# Fitting a helical minibinder to a MarR family regulator

A proline set within a helix is the most distinctive residue of this site on the target, a bacterial MarR family transcriptional regulator. Its ring offers a small nonpolar surface, with a serine, several threonines and a glycine close by. The binder was an 81-residue minibinder that faced this patch with its second and third helices. All structures and binding outcomes here were computed predictions, and none was measured in an experiment.

Target sequence: MAEICIKRIYEAAEPDDGFRVLVDRLWPRGISKSRAALADWWKDIAPSPELRTWFGHKAEHFAEFAEKYRVELSTGTAGPTHMVTVAEHLKAGENITLLYGAKDPEINHARVLREWMYAMMDK

Starting binder sequence: MKTDEELAAEFRKLTAEEVEREFYAAILAQRIMERFFENFKRRGLATPEVRRRYERQARHFADLIRVANRVARLKGAPPSR

Folding the sequences together gives this model.
């Protein structure tokens, strides 16, 4: 069954990753286009620069960051727009892998985005 | 906010399949925003600022839906349901 996965962009690309998409606003340091093996780069779905700066990767801010990011996804056009692509790939039986650069596998926006996407599909 | 003519010009640069995707995405976006705005209203969080953002975004998606539908028909592709 096709799924929405998250993976750090520095991990090796695998065939089961399916549609590989970068969800950072800035290109991660130290990775070439060939190694990234992206199908696309959705810069506009990443948290706003203002929200990212406010968050500062502080763990105590993560719960509030997640709520603010969900508001950004829900009140902008990028999230719903890219959901069409997600739905098409999943319907076709292909995984979508959201790639991110941040080091912390628990405290990162890609986890919030994946949860938001599943919530949108559970309508 | 872009005019219908500006949106149409952008859509004309796209393939018929791409325009259909934009049409479908705008419909999905409209549903998502409606759901979140209803939730904000139920929670008493629909401040004037939140309401203005909702209204602006709702207008944006309505424009996208209308213009994408028109351009898709001109290219000979039916819009998505």
């Amino acid at each position: 069954m096709a799924e929405i996965c998250i993976k750090r962009i520095y991990e090796a690309a695998e065939p089961d990753d399916g549609f590989r998409v970068l969800v950072d606003r800035l290109w991660p340091r130290g990775i070439s286009k060939s190694r990234a093996a992206l199908a696309d780069w959705w810069k506009d779905i990443a948290p706003s620069p203002e929200l990212r700066t406010w968050f500062g990767h502080k763990a105590e801010h993560f719960a509030e960051f997640a709520e603010k990011y969900r508001v950004e996804l829900s009140t902008g056009t990028a999230g719903p727009t890219h959901m069409v692509t997600v739905a098409e790939h999943l319907k076709a039986g292909e995984n979508i892998t959201l790639l991110y650069g941040a080091k912390d596998p628990e405290i990162n926006h890609a986890r919030v985005l994946r949860e938001w996407m599943y919530a949108m599909m559970d309508k | 906010m872009k005019t219908d003519e500006e949106l149409a010009a952008e859509f004309r640069k796209l393939t018929a399949e791409e325009v259909e995707r934009e049409f479908y995405a705008a419909i999905l976006a409209q549903r998502i925003m409606e759901r979140f705005f209803e939730n904000f209203k139920r929670r008493g969080l629909a401040t004037p600022e939140v309401r203005r953002r909702y209204e602006r975004q709702a207008r944006h998606f309505a424009d996208l839906i209308r213009v994408a539908n028109r351009v898709a028909r001109l290219k000979g592709a039916p819009p998505s349901r």

At the start, binder helix 2 lay across that proline, P80, and reached target W116 and M120, while helix 3 met target T75 and T77. Each round mutated the best binder so far, which I call the reference, and was compared with it.

## The two contact helices

Round 1 combined L28->V on helix 2 with R53->H on helix 3. L28 had grazed target P80, M83 and V84, and R53 had hydrogen bonded to target T75. The predicted outcome for binding was a decline, so the starting design remained the reference. The variant could not be placed reliably on the target. Histidine may have been too short to reach T75, but either mutation could have been responsible.

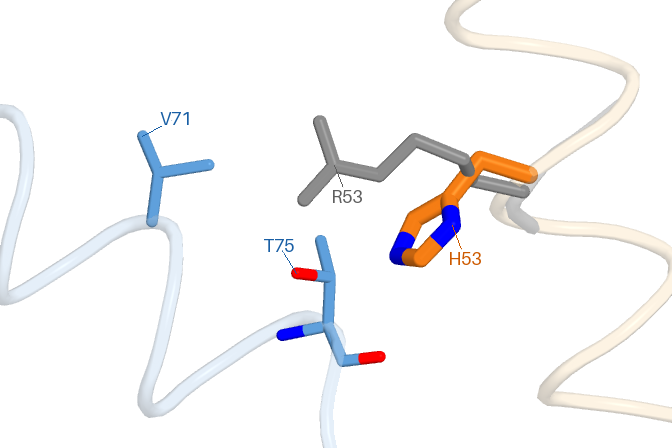
R53->H near target V71 and T75, with the old side chain in gray, the new one in orange and target residues in blue. Throughout, dashed lines are the polar contacts of just the one model drawn; only those that persist from model to model count as bonds in the text.

Round 2 made R21->T on helix 2, where the arginine had only brushed target V84. This variant was predicted to perform about on par with the reference and was not kept. The threonine made no consistent contact, suggesting that the position contributed little.

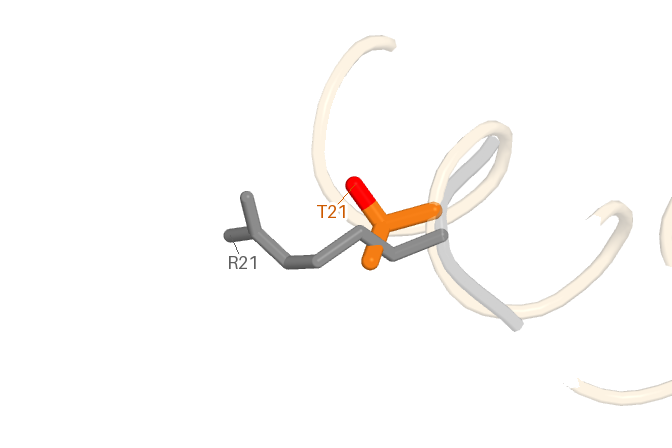
R21->T, with no target residue near enough to be drawn.

Round 3 tried R53->Y, replacing the hydrogen bond partner of target T75. My read of the prediction was a probable loss in affinity. No trustworthy pose emerged. Tyrosine can also donate a hydrogen bond, but its rigid ring may not have followed the path of a flexible arginine.

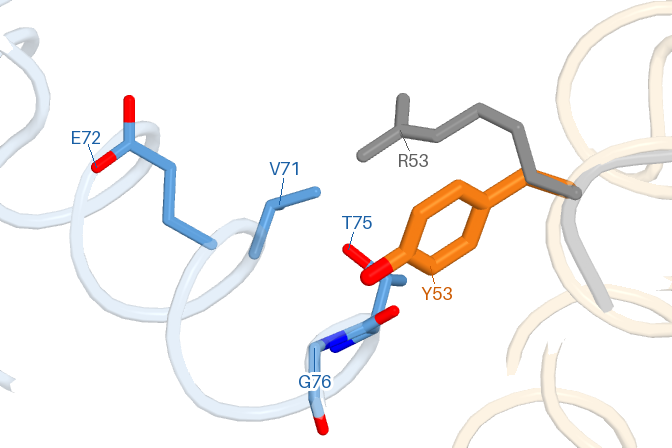
R53->Y beside target V71, E72, T75 and G76.

Round 4 introduced F36->Y on helix 2, where the phenylalanine had rested against target S74 and M120. Given this mutation, binding was expected to diminish. The binder's placement became uncertain, so I can only infer that the added hydroxyl was hard to accommodate.

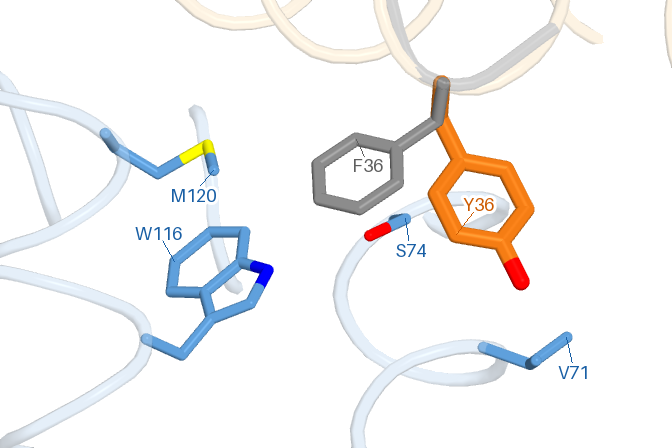
F36->Y among target V71, S74, W116 and M120.

Round 5 made the same substitution on helix 3, F61->Y, at a ring that had leaned on target T77. Versus the reference, it was predicted to bind worse. There was no dependable pose to inspect, though burying a hydroxyl without a partner would be one plausible cost.

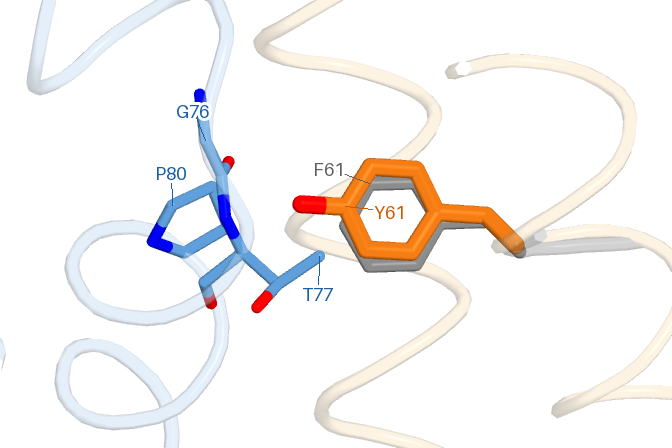
F61->Y near target G76, T77 and P80.

## Around the target's proline and threonines

Round 6 applied M33->A on helix 2, where the methionine had lain against target T75. With this mutation, predicted binding went up sharply, and the variant became the reference. A33 now touched target P80, and binder Q57 gained a hydrogen bond to the backbone of target S74. The long methionine had probably held the surfaces apart, whereas a methyl group could fit against the proline ring and let neighbouring residues settle.

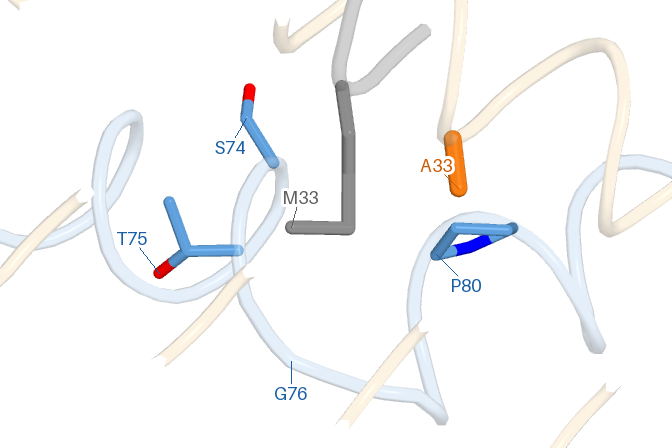
M33->A with target S74, T75, G76 and P80.

Round 7 changed F61->L. In the new reference, this ring had contacted both T77 and P80 of the target. The computed result was a large decline in binding. Leucine only skimmed T77, and the binder shifted. Its L28 lost target V84, and its F36 lost target P80 and W116. Meanwhile binder R21 gained a hydrogen bond to target T85 and a salt bridge with target E88, and binder I32 reached target S74. Those gains apparently could not replace a ring that helped seat the whole binder.

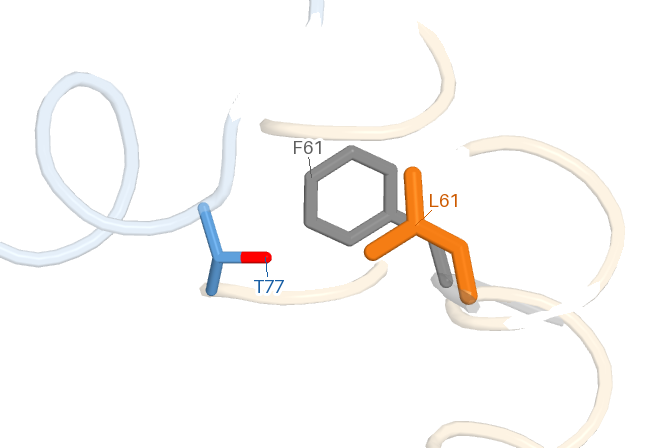
F61->L next to target T77.

Round 8 paired Q57->R with H60->D on helix 3. Q57 had hydrogen bonded to the target backbone at S74 and G76 while touching T75 and G76, and H60 had rested on target T77. Against the target, this variant was modelled to perform far worse than the reference. It had no reliable pose. Backbone hydrogen bonds demand precise geometry that a longer arginine might have missed, but a charged aspartate beside T77 could also have hurt.

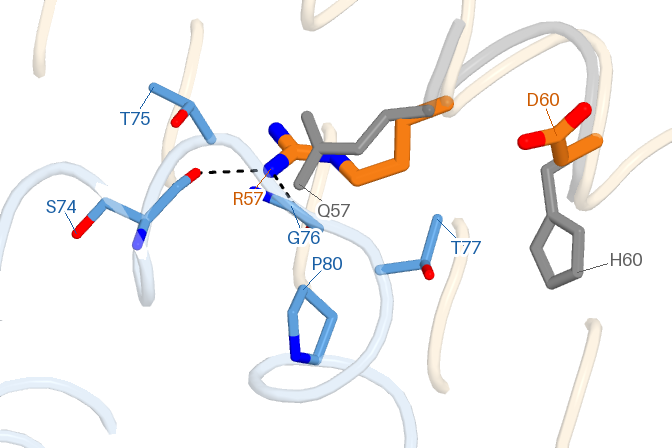
Q57->R and H60->D alongside target S74, T75, G76, T77 and P80.

## Along helix 2 and across to helix 3

Round 9 brought L28->R and F40->L together on helix 2. L28 had contacted target V84, and F40 had covered target S74 and T75. I read the prediction as a probable gain in affinity, and both mutations were carried into the new reference. R28 kept the V84 contact and added a salt bridge with target E88, while L40 retained only S74. Arginine can suit such a spot, laying its aliphatic stem on valine while its charged tip reaches glutamate. Still, this round did not separate the two contributions.

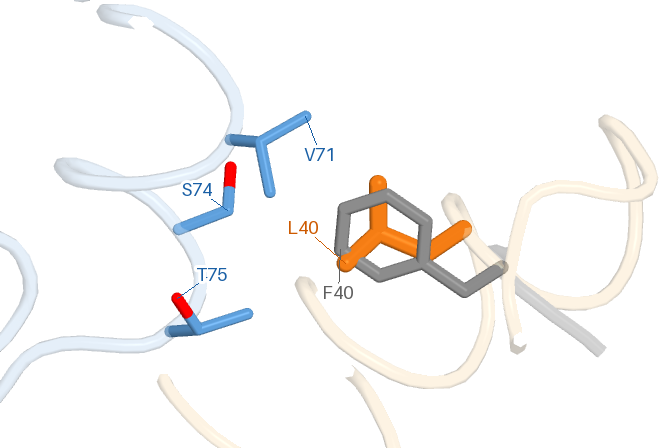
F40->L near target V71, S74 and T75.

Round 10 combined A29->L with F61->L. A29 had sat against target P80, and F61 against target T77 and P80. Given the pair, expected binding was greatly diminished. No convincing complex was obtained. F61->L had already been costly alone, so crowding at position 29 was possible but not demonstrated.

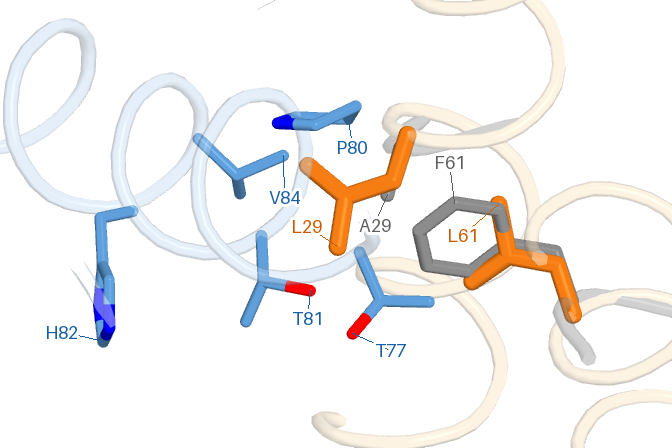
A29->L and F61->L with target T77, P80, T81, H82 and V84.

Round 11 put R53->Y into the current reference, where the arginine had rested on target T75 without the earlier hydrogen bond. Versus that reference, the variant was predicted to bind far worse. Its position on the target was again unresolved. Since tyrosine was disfavored with or without a hydrogen bond to lose, I suspect that shape mattered here.

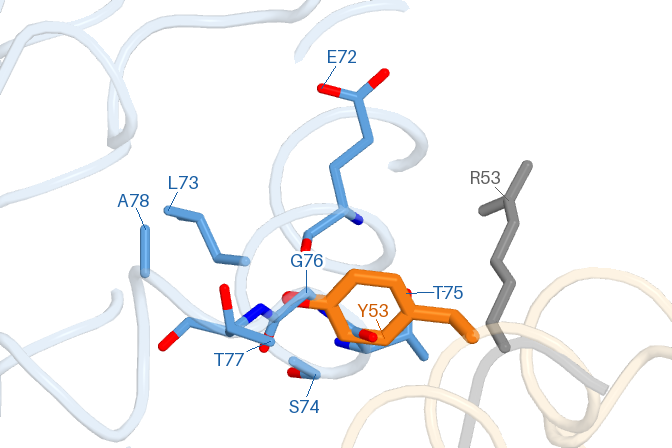
R53->Y beside the target stretch from E72 to A78.

Round 12 made R28->L and H60->Y. R28 had touched target V84 and paired with target E88, while H60 had contacted target T77. With both applied, predicted binding stayed roughly flat, and the reference kept R28 and H60. L28 still met V84 and Y60 still met T77, but the salt bridge was gone. Perhaps that bridge was worth little and F40->L had mattered more in round 9, or perhaps tyrosine offset its loss.

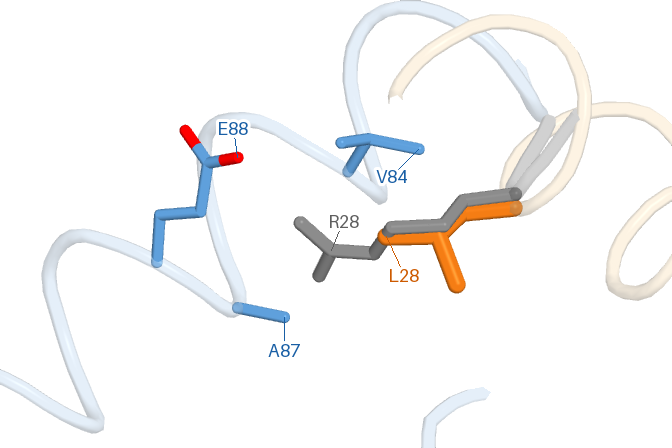
R28->L near target V84, A87 and E88.

Round 13 coupled I32->K with F61->V. I32 had nestled against target P80 and M83, and F61 against target T77 and P80. The predicted outcome was a steep decline in binding. The variant found no well-defined pose. Lysine would bring a charge onto a nonpolar patch and valine would remove the ring's reach, so either could have disrupted the packing around the proline.

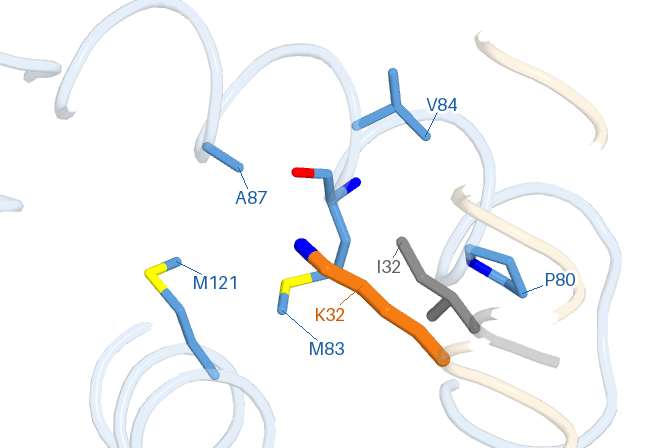
I32->K among target P80, M83, V84, A87 and M121.

## The end of helix 3 and the middle of helix 2

Round 14 made L74->A in binder helix 3, at a leucine with no persistent target contact. The variant was computed to perform about as well as the reference and was not adopted. Alanine made no lasting contact either, as would be expected outside the interface.

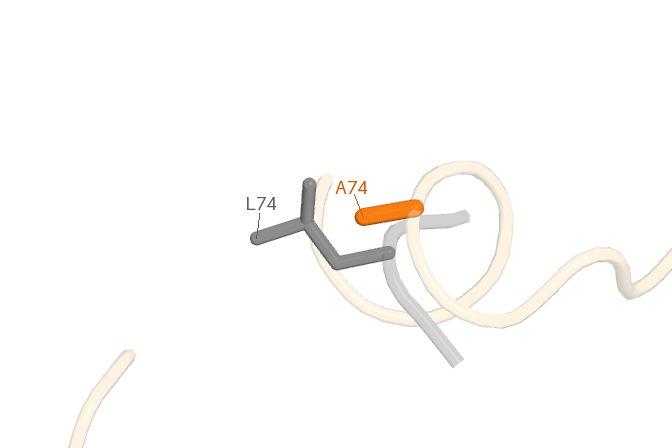
Binder mutation L74->A, with no target residue close enough to show.

Round 15 tried A33->T, at the alanine that had fitted against target P80. My reading of the prediction was a likely loss in affinity. Threonine only grazed the proline, although target T75 gained a contact from binder V50 and a hydrogen bond from binder R53. A larger, branched side chain probably spoiled the close fit, consistent with alanine having outranked methionine.

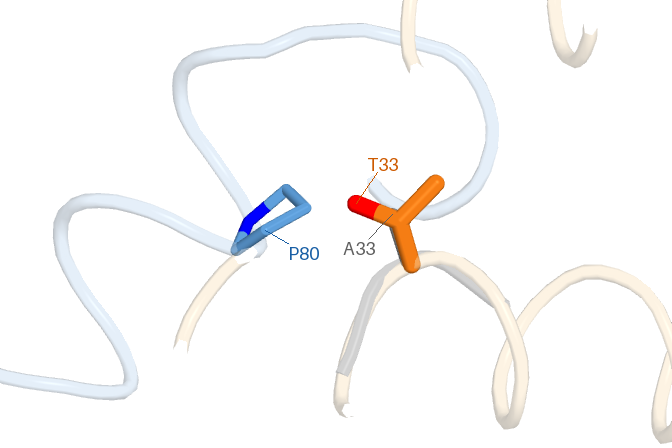
A33->T beside target P80.

Round 16 introduced F36->G, removing a ring that had touched target S74, P80, W116 and M120. Given this mutation, binding was expected to improve, and the variant became the reference. G36 made only faint contact with S74 and M120. However, binder I32 gained contacts with target V84 and M120, and binder R35 also reached M120. Glycine usually destabilizes a helix, so I infer that clearing the bulk let its neighbours pack well enough to compensate. Crowding would also fit the earlier result with tyrosine.

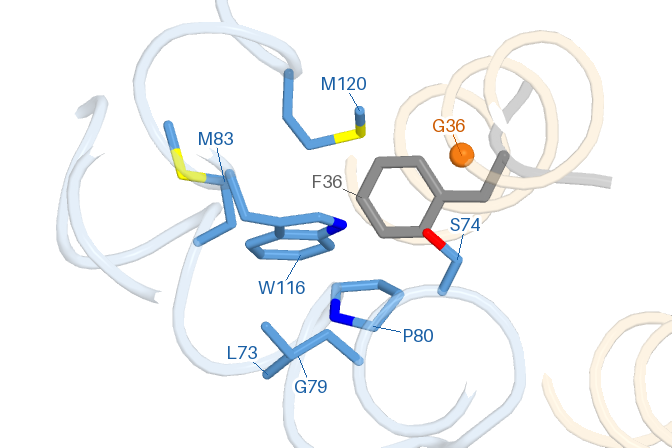
F36->G with nearby target residues including S74, P80, M83, W116 and M120.

Round 17 paired A29->M with A33->I, replacing two alanines that had both contacted target P80. Versus the reference, the pair was predicted to bind worse and was not kept. M29 spread over target P80, T81 and V84, I33 stayed on P80, and binder L40 reached target R70. However, binder V50 lost target V71, and binder Q57 lost both its hydrogen bond to the target S74 backbone and its packing against G76. The added bulk on helix 2 may have eased helix 3 away, though neither mutation was tested alone.

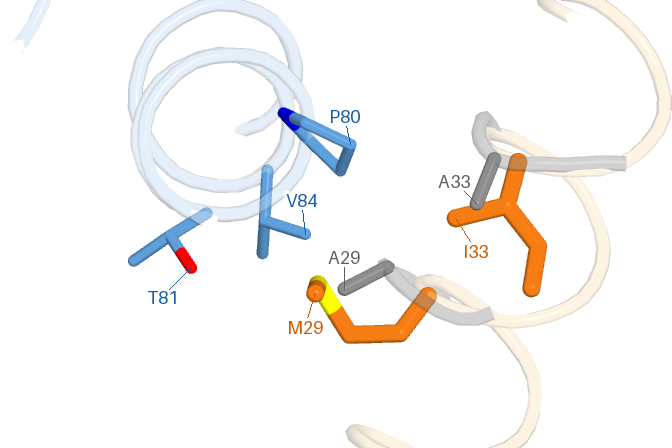
A29->M and A33->I against target P80, T81 and V84.

## The interface as a whole

The best design overall came from round 16 and carried M33->A, L28->R, F40->L and F36->G. Its predicted binding was far better than that of the start, and its interface was modelled with confidence.

Final binder sequence: MKTDEELAAEFRKLTAEEVEREFYAAIRAQRIAERGFENLKRRGLATPEVRRRYERQARHFADLIRVANRVARLKGAPPSR

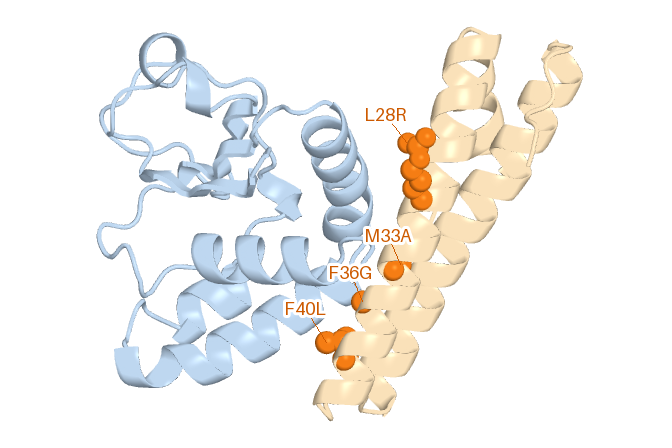
The whole final complex, with the target in pale blue, the binder in pale orange and side chains that differ from the start as orange spheres.

The predictions favored a close, nonpolar fit around target P80, supplied by binder A29, I32, A33 and F61. Alanine was the best residue tried at 33, and phenylalanine outranked both tyrosine and leucine at 61. Alanine at 29 and isoleucine at 32, which also covered target M83, V84 and M120, looked well suited, but both were changed only in pairs. At 36, glycine was preferred to an aromatic ring.

Along the target stretch from S74 to T77, the favored design used Q57 for backbone hydrogen bonds, a flexible R53 against T75 and H60 against T77, where tyrosine might also serve. Binder L40, L45 and V50 provided aliphatic packing around target V71. Binder R28 formed a salt bridge with target E88, and binder R35 formed another with target D122 while hydrogen bonding to the M120 backbone, though neither bridge's value was isolated. Binder R43 lay against the like-charged target R70, a possible liability that went untested.

The predictions argued against extra bulk at binder positions 33 and 36, tyrosine at 53 and the tested replacements for F61. Less certainly, they disfavored larger residues at 29 and new charges at 32, 57 or 60. Above all, they favored small side chains where helix 2 crossed the proline, with F61 and the Q57 hydrogen bonds kept in place on helix 3.